Biochemist: The surface in question lies on BMA-CEH-33, isoform a, from Rhabditida. It is built mostly from helices, with loops along its edge, and it mixes aromatic and greasy side chains with charged ones. A nanobody covers it, using all three of its variable loops (CDR1, CDR2 and CDR3) and a little of its framework. Both chains are numbered sequentially from their first residue.

The target sequence, possibly one domain of the full protein: MEQQYQLSIQPESTFDSDQVACVCEVLHQSGDIDRLAEFIWAIPNREDLRRNESVLKAQAFICFHRQNFKELYRILETNQFSPENHAELQDLWLKAHYSEVIINLS

The starting nanobody, and so the first incumbent: QVQLQESGGGLVQAGGSLRLSCAASGSTSNIAVMGWYRQAPGKQRELVAHSLRSGMTFYADSVKGRFTISRDNAKNTVYLQMNSLKPEDTAVYYCNARVRTSEFDAEDYWGQGTQVTVSS

In silico complex, binder last:
Amino acid sequence: MEQQYQLSIQPESTFDSDQVACVCEVLHQSGDIDRLAEFIWAIPNREDLRRNESVLKAQAFICFHRQNFKELYRILETNQFSPENHAELQDLWLKAHYSEVIINLS
Amino acid sequence: QVQLQESGGGLVQAGGSLRLSCAASGSTSNIAVMGWYRQAPGKQRELVAHSLRSGMTFYADSVKGRFTISRDNAKNTVYLQMNSLKPEDTAVYYCNARVRTSEFDAEDYWGQGTQVTVSS
């Protein structure tokens, strides 16, 4: 059965950058990584959306949960983030490194 | 390579209804999103509705409450039920599929469009 989009889309545009950030944060907080990834695929290929910090942060979290650590490091190393995100992303980086060590010992 | 074939367009009086269908063929295993856009003469193509594989849907404000998108994942087919049609809904309606190309990227595919004309 279909589910309704939680935010309205403006008539003459596909997505507002602020609305995309909001949906990413809501879906990230829900913990449903698969829905978050599915939403990322729905986002059009626009530069303002590709550079959106909430989108990039969501991608990093998806990579972590899917054990794609190489891509996680690439996202964190090749993009700039606002200082309010630094602690969270540094913690994610450390968790990824530690998880990679544990997987390699298995 | 995805091919999209729309059907169901036509002429209808204001207040009437139409149901559009779009069937996807080809390499359909990676289709993440199917949806509808429309373009009226002299205007930019605009989103009407998206349906995600999970069942999440998105609607333009101008059609919310009047249009319903649905998706049959087994048939790779998306439907747009259009009720309470208004003359301003007159446009060419294009089926859209977003096909995964990587973990976070997708490519757009488009149908050739079907005309919907709503007379007063």
């Amino acid at each position: 059965m279909e589910q309704q989009y939680q935010l309205s889309i403006q008539p003459e545009s596909t997505f507002d950058s602020d609305q995309v950030a909001c949906v990413c944060e809501v879906l990230h907080q829900s913990g449903d990584i698969d829905r978050l990834a599915e939403f990322i695929w729905a986002i059009p290929n626009r530069e303002d959306l590709r550079r959106n910090e909430s989108v990039l942060k969501a991608q990093a979290f998806i990579c972590f949960h899917r054990q794609n650590f190489k891509e996680l490091y690439r996202i964190l190393e090749t993009n700039q983030f606002s200082p309010e995100n630094h602690a969270e992303l540094q913690d994610l980086w450390l968790k990824a490194h530690y998880s990679e060590v544990i997987i390699n010992l298995s | 390579q995805v091919q999209l074939q729309e059907s169901g367009g036509g002429l209808v009086q204001a207040g009437g209804s139409l149901r559009l269908s779009c069937a996807a063929s080809g390499s359909t295993s990676n289709i993440a999103v199917m949806g509808w856009y429309r373009q009226a003469p002299g205007k930019q193509r605009e989103l009407v509705a998206h349906s995600l594989r999970s069942g999440m849907t998105f609607y333009a404000d101008s059609v919310k409450g009047r249009f319903t998108i649905s998706r049959d994942n087994a048939k790779n087919t998306v439907y747009l039920q259009m009720n309470s049609l208004k003359p301003e809904d007159t446009a060419v309606y294009y089926c859209n599929a977003r096909v995964r190309t990587s973990e976070f990227d997708a490519e757009d595919y488009w149908g050739q469009g079907t005309q919907v004309t709503v007379s007063s």

Structural biologist: One caution covers everything that follows. The structures and the effects on binding are all computed, by scoring modelled interfaces, and none is measured. Whether any of these nanobodies really binds is unknown.

Biochemist: Then start in CDR2, with F58N. In the incumbent's model, the binder's F58 packs against Y5, I9 and F39 of the target. Is the replacement worth making?

Structural biologist: Probably not; binding is predicted to fall. The model finds no dependable position for N58. A likely reason is polarity: asparagine is smaller and more polar than phenylalanine, so it offers less to a greasy, aromatic surrounding. The incumbent stays.

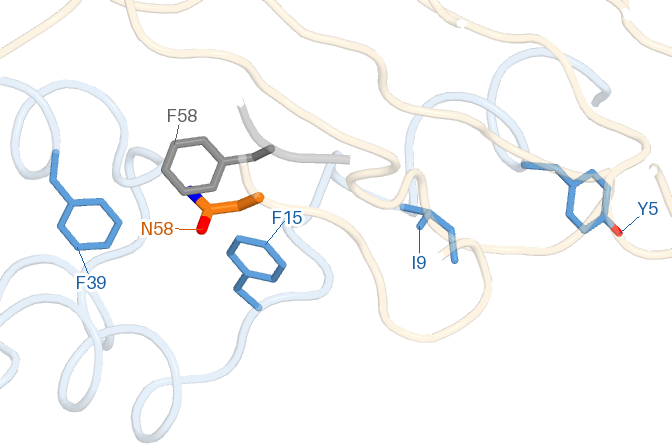
F58N on the binder, with the old side chain in gray, the new one in orange and target residues Y5, I9, F15 and F39 in blue. Dashes in these pictures mark polar contacts in a single prediction; only those that persist from model to model count as bonds in the text.

Biochemist: Next is CDR3, where the binder's R100 lies against W41 of the target. Does the R100H variant hold on more tightly?

Structural biologist: Seemingly not; its predicted grip loosens a great deal. H100 has no reliably modelled placement, so its contacts can't be read. Histidine is shorter than arginine and usually carries less positive charge, which may leave W41 less well covered. R100 is kept.

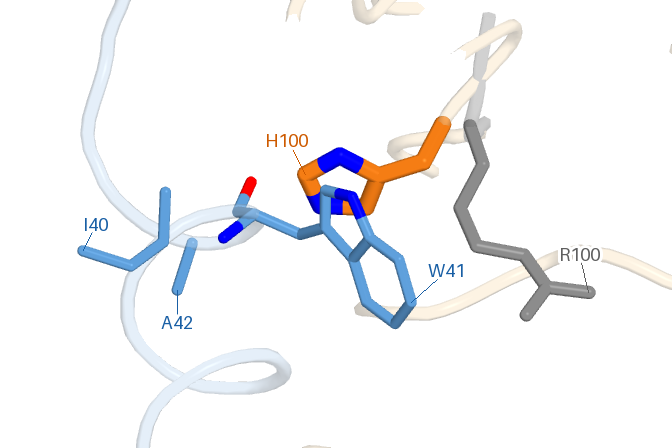
R100H laid onto the earlier design's pose, with target residues I40, W41 and A42.

Biochemist: Two positions earlier, the side chain of R98 hydrogen-bonds to the backbone of the target's W41 and I43 and to N45, and it also packs on A42. What does R98H do to the strength of the complex?

Structural biologist: It weakens it, by a large predicted margin. The modelled position of H98 is too uncertain to say which contacts survive. The probable loss is in hydrogen bonding, since a histidine is shorter and has fewer groups to bond with than an arginine. The incumbent is unchanged.

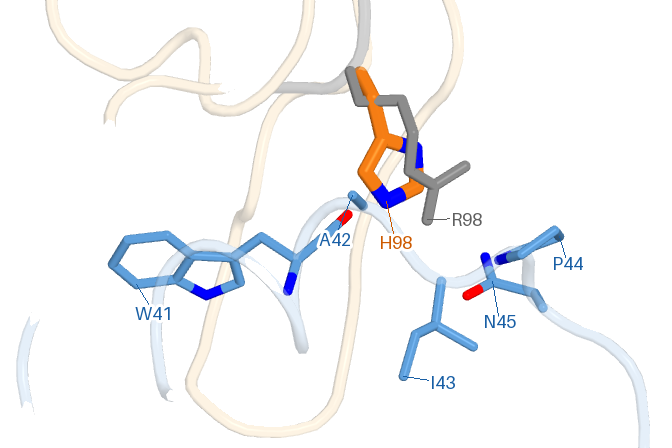
R98H laid onto the earlier design's pose, with target residues W41, A42, I43, P44 and N45.

Biochemist: S102, also in CDR3, meets W41 through a hydrogen bond from its own backbone. Is the S102K variant predicted to improve on the incumbent?

Structural biologist: No, it is a predicted step backward. K102 isn't placed with any certainty. The serine's contact doesn't depend on its side chain, so the trouble may be bulk and charge: lysine is much larger, and it could disturb a backbone that is already well placed. S102 remains.

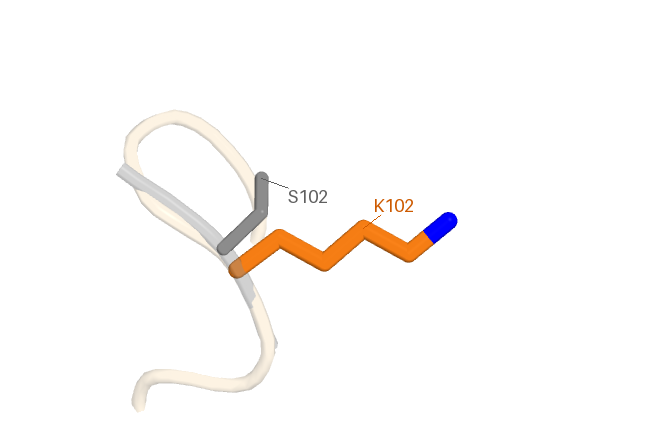
S102K on the binder, with no target residue close enough to be drawn.

Biochemist: Back to R100 and its packing on W41, this time with the charge reversed. In the computational model, does R100E tighten or loosen the complex?

Structural biologist: It loosens the complex, though the predicted loss is smaller than with histidine. Again the new side chain has no trustworthy placement. Glutamate is shorter than arginine and negatively charged, so neither the reach nor the charge is kept. The arginine stays in the incumbent.

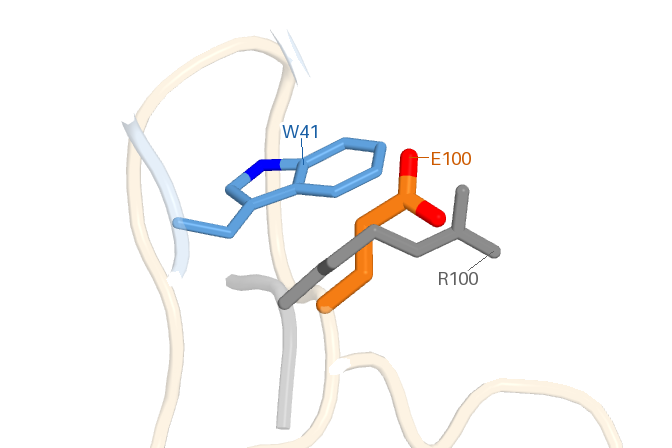
R100E on the binder, with target residue W41.

Biochemist: In CDR1, V33 packs on the target's A42. I'm considering V33Q. Worth it?

Structural biologist: Probably not; a large drop in binding is predicted. The model can't settle where Q33 goes. Valine is compact and nonpolar, which suits a neighbor like alanine, while glutamine is longer and polar and may fit poorly there. V33 is retained.

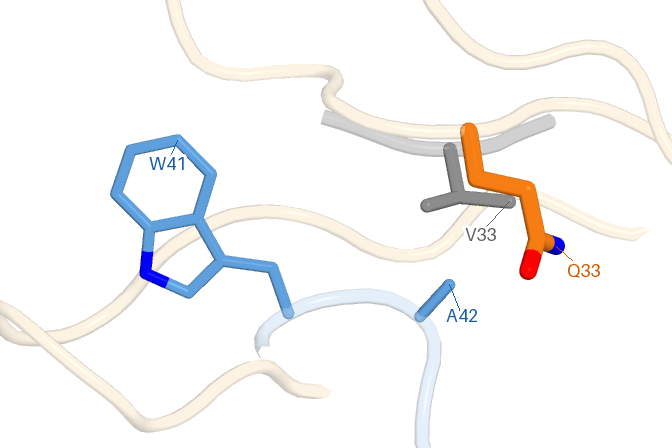
V33Q on the binder, with target residues W41 and A42.

Biochemist: Y59 sits beside F58 in CDR2, yet it only grazes I9 of the target. Does the Y59L variant hold the target more tightly?

Structural biologist: Seemingly yes; a plain gain is predicted. L59 has no lasting contact with the target, however, so the contacts don't explain the improvement. The safe reading is that the tyrosine wasn't needed here. Y59L is carried forward, and this variant becomes the incumbent.

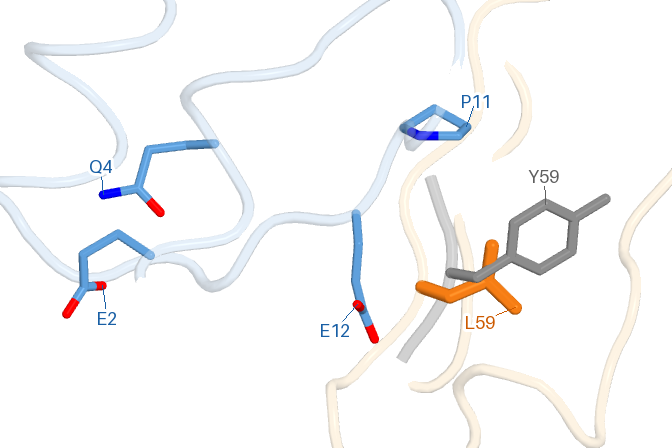
Y59L on the binder, with target residues E2, Q4, P11 and E12.

Biochemist: With L59 in place, consider M56 in CDR2, which packs on the target's R35. What does M56R do to the strength of the complex?

Structural biologist: It weakens it, and the predicted loss is large. R56 can't be positioned with confidence. Charge is the likely problem: methionine can lie along an arginine without repelling it, whereas a second arginine brings positive charge towards positive charge. M56 stays.

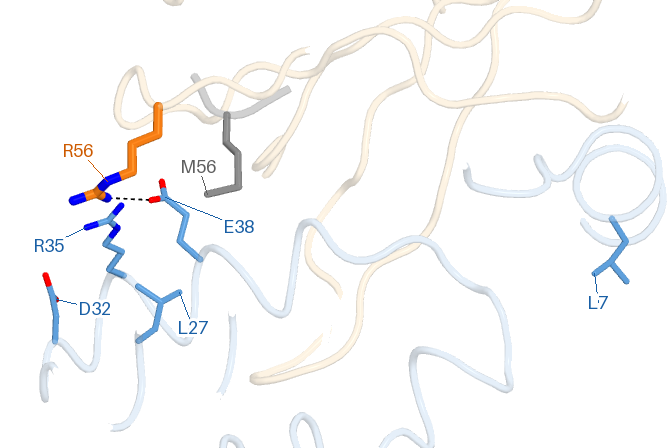
M56R on the binder, with target residues L7, L27, D32, R35 and E38.

Biochemist: R98 still bonds to the backbone of W41 and I43 and to N45, and packs on A42. In the present incumbent it also lies near the target's R50, a like charge. Would R98W, which removes that charge, be a predicted improvement?

Structural biologist: No, it is a large step backward in the prediction. W98 has no settled position in the model. Tryptophan brings size and aromatic surface, but it can't replace arginine's several hydrogen bonds, and that probably outweighs any relief from R50. The incumbent keeps R98.

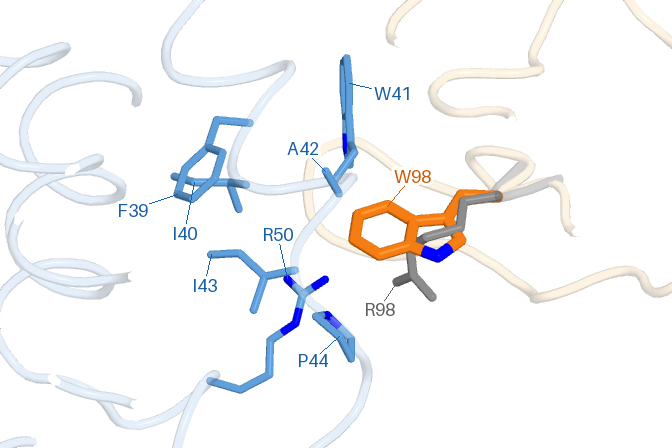
R98W laid onto the earlier design's pose, with target residues F39, I40, W41, A42, I43, P44 and R50.

Biochemist: F58N deserves a second look now that its neighbor is L59. In this incumbent's model F58 packs on F39 alone. Does the replacement tighten or loosen the complex?

Structural biologist: It loosens the modelled complex, as it did in the starting design. N58 keeps no stable contact with the target, and the nanobody's whole pose shifts. The inference is the same as before: a small polar side chain is a weak partner for an aromatic one. F58 is kept.

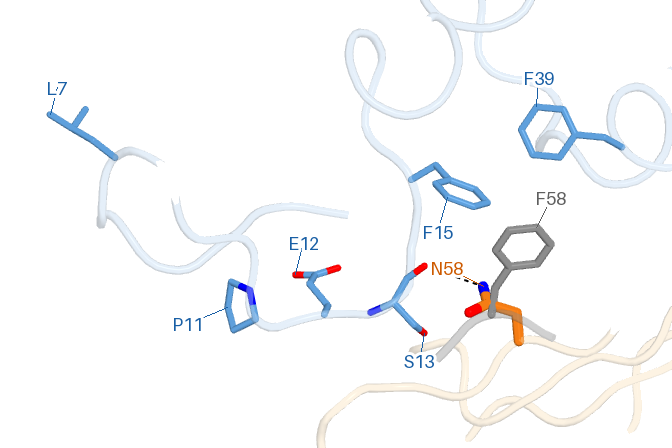
F58N on the binder carrying L59, with target residues L7, P11, E12, S13, F15 and F39.

Biochemist: R100 has been tried as histidine and as glutamate. What about a greasy residue against W41: is R100L worth it?

Structural biologist: Probably not; binding is predicted to fall far. L100's position is unresolved in the model. Leucine might seem a natural match for tryptophan, but it is shorter than arginine and has no charge. Histidine, glutamate and leucine all lack arginine's combination of length and full positive charge, and that may be what counts here. R100 remains.

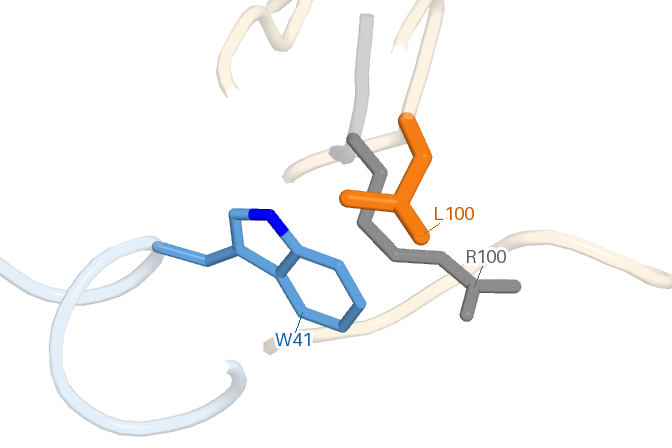
R100L on the binder, with target residue W41.

Biochemist: F58Y is a gentler change than asparagine, since it keeps the aromatic ring that packs on F39. Does this variant grip the target more tightly?

Structural biologist: Seemingly not; its predicted grip loosens greatly. Y58 makes no steady contact with the target. The added hydroxyl makes the ring more polar, which may be unwelcome in this spot, but the contacts don't show why the loss exceeds the one from asparagine. The incumbent stands.

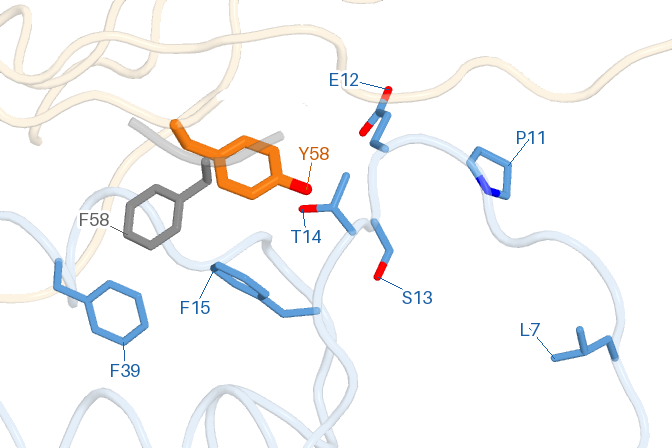
F58Y on the binder, with target residues L7, P11, E12, S13, T14, F15 and F39.

Biochemist: L52 in CDR2 packs on E38, which is negatively charged. What does L52R, with its positive charge, do to the strength of the complex?

Structural biologist: It weakens it, with a large predicted loss. R52 isn't modelled in a dependable place, so no salt bridge with E38 can be claimed. Opposite charges look attractive on paper, but the replacement also gives up a compact nonpolar side chain for a long charged one, and that cost probably dominates. L52 stays.

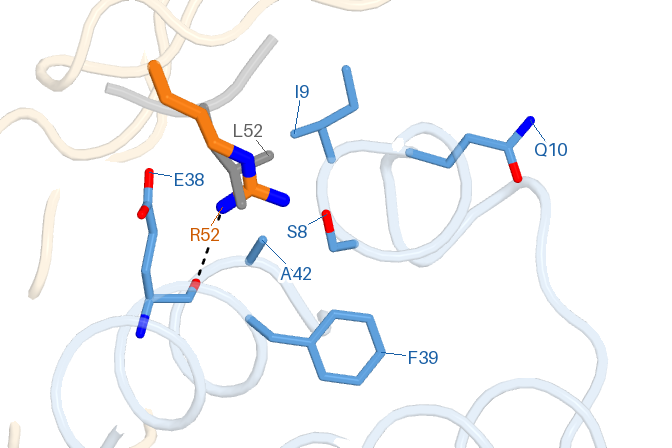
L52R on the binder, with target residues S8, I9, Q10, E38, F39 and A42.

Biochemist: Lysine is the closest relative of arginine, so take R98K. The arginine has its bonds to the backbone of W41 and I43 and to N45, its packing on A42, and R50 close by. Is this variant predicted to be better than the incumbent?

Structural biologist: No, it is a step backward, though a smaller one than with histidine or tryptophan. K98 still packs on A42, but the modelled hydrogen bonds from this side chain are gone. So is the one between A106's backbone and N45. Elsewhere the binder's E46 gains packing on E12, and D61 on S8, without making up the difference. Positive charge alone seems not to be enough; arginine's greater capacity for hydrogen bonds probably matters. R98 is retained.

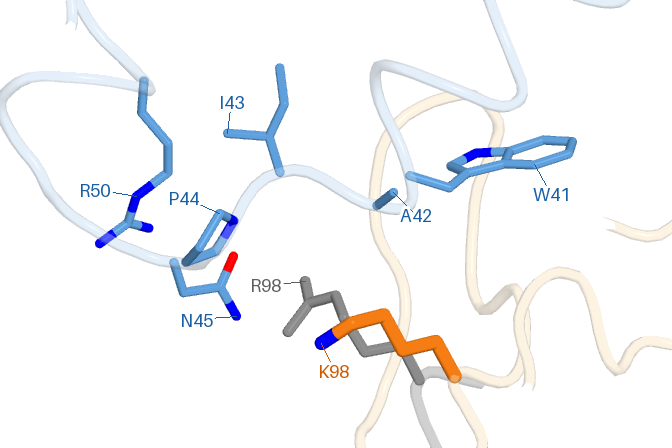
R98K on the binder, with target residues W41, A42, I43, P44, N45 and R50.

Biochemist: One more at that position: R98F, against the same set of arginine contacts. Does it tighten or loosen the modelled complex?

Structural biologist: It loosens it, by a wide margin. The model gives F98 no firm location. Phenylalanine has no side-chain group for ordinary hydrogen bonds, so it can't stand in for the arginine, which fits the tryptophan result too. The incumbent is unchanged.

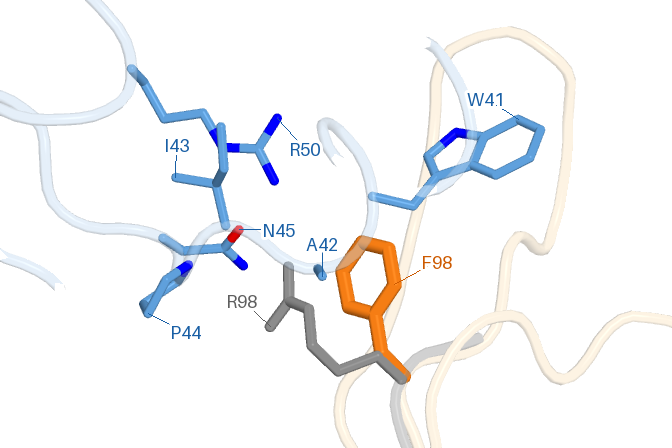
R98F laid onto the earlier design's pose, with target residues W41, A42, I43, P44, N45 and R50.

Biochemist: T57 in CDR2 has no lasting contact with the target in the incumbent's model. Is T57M worth making?

Structural biologist: Not for binding; no real change is predicted. The variant's model does show a hydrogen bond between the backbones of M57 and the target's Y5. That contact doesn't come from the methionine side chain, which itself adds no listed contact, so a neutral result is unsurprising. T57 stays.

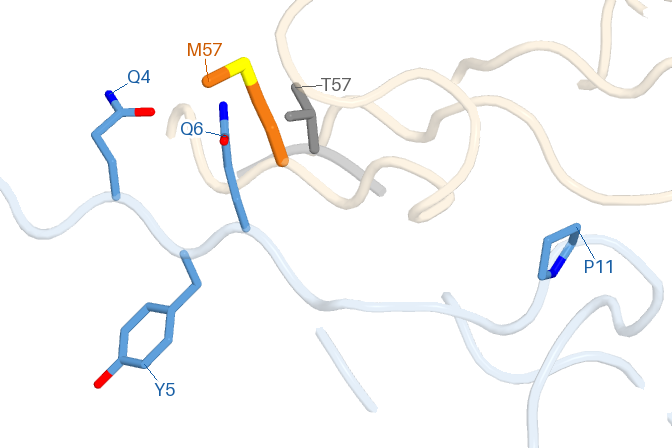
T57M on the binder, with target residues Q4, Y5, Q6 and P11.

Biochemist: V33 packs on A42, and glutamine was predicted to do badly there. Does the V33A variant, which is smaller but still nonpolar, hold on more tightly?

Structural biologist: Seemingly not; its predicted grip stays similar. A33 just reaches A42, and R98 loses its packing on the same residue, while M56 gains packing on the target's L27. These shifts may offset one another. Set beside glutamine, the result suggests that this position tolerates a smaller nonpolar side chain better than a longer polar one. With no gain predicted, V33 is kept.

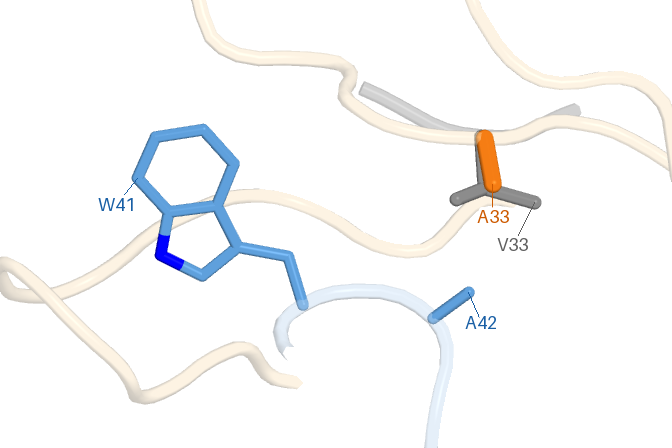
V33A on the binder, with target residues W41 and A42.

Biochemist: R53 in CDR2 hydrogen-bonds to E38 through its backbone. What does R53E do to the strength of the complex?

Structural biologist: It strengthens it, with a plain predicted gain. E53 keeps the backbone hydrogen bond, but its negative charge now lies near that of E38, which would normally count against it. The contacts therefore leave the gain unexplained. R53E is carried forward alongside Y59L.

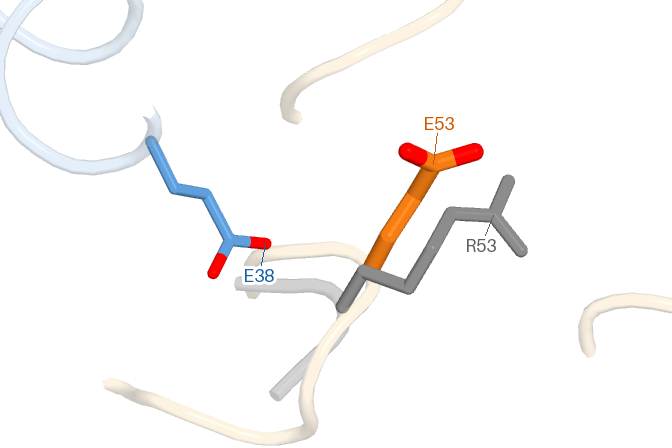
R53E on the binder, with target residue E38.

Biochemist: Which design ends up as the overall best, and how does it compare with the starting one?

Structural biologist: It is this last variant, which differs from the start by Y59L and R53E. It is predicted to bind far better than the starting design, and its modelled interface is held with moderate confidence.

The final nanobody: QVQLQESGGGLVQAGGSLRLSCAASGSTSNIAVMGWYRQAPGKQRELVAHSLESGMTFLADSVKGRFTISRDNAKNTVYLQMNSLKPEDTAVYYCNARVRTSEFDAEDYWGQGTQVTVSS

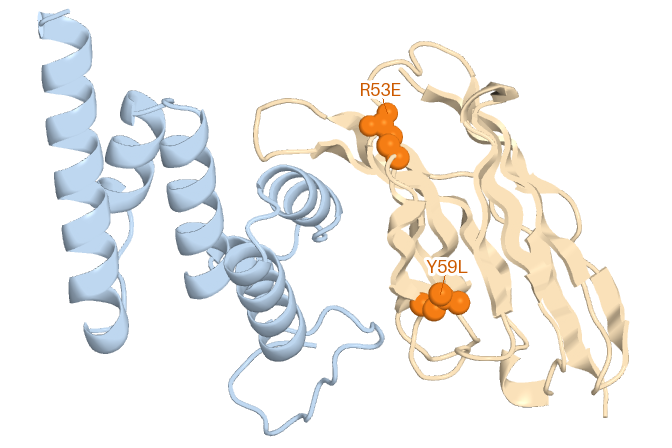
The whole final complex, with the target in pale blue, the binder in pale orange and the side chains that differ from the start as orange spheres.

Biochemist: What, then, does this target want from a binder?

Structural biologist: The predictions favor keeping arginine at two CDR3 positions. R98 bonds to the backbone of W41 and I43 and to N45, and histidine, tryptophan, phenylalanine and even lysine all lose ground there. R100 covers W41, and histidine, glutamate and leucine all do worse.

In CDR2, they favor nonpolar side chains at three places: L52 beside E38 and A42, M56 beside R35, and F58 beside F15 and F39. Arginine is costly at 52 and 56, and at 58 neither asparagine nor tyrosine replaces phenylalanine. In CDR1, position 33 does best with something small and nonpolar: valine and alanine come out about equal, and glutamine far worse.

Biochemist: And the parts that are less certain?

Structural biologist: S102 meets W41 through its backbone, and lysine is the only replacement tried there, so the advice is narrow: avoid that large, charged side chain. F104, packed among I40, Q59, I62 and C63, looks like an anchor, and D105 and E103 form modelled salt bridges with R50 and R66. None of those three was varied, so their importance is inferred from contacts alone.

The two gains, leucine at 59 and glutamate at 53, are favored by the predictions without a clear explanation from the contacts. They also warn against designing by charge matching alone. Near E38, a positive charge at 52 is predicted to hurt, while a negative one at 53 is predicted to help.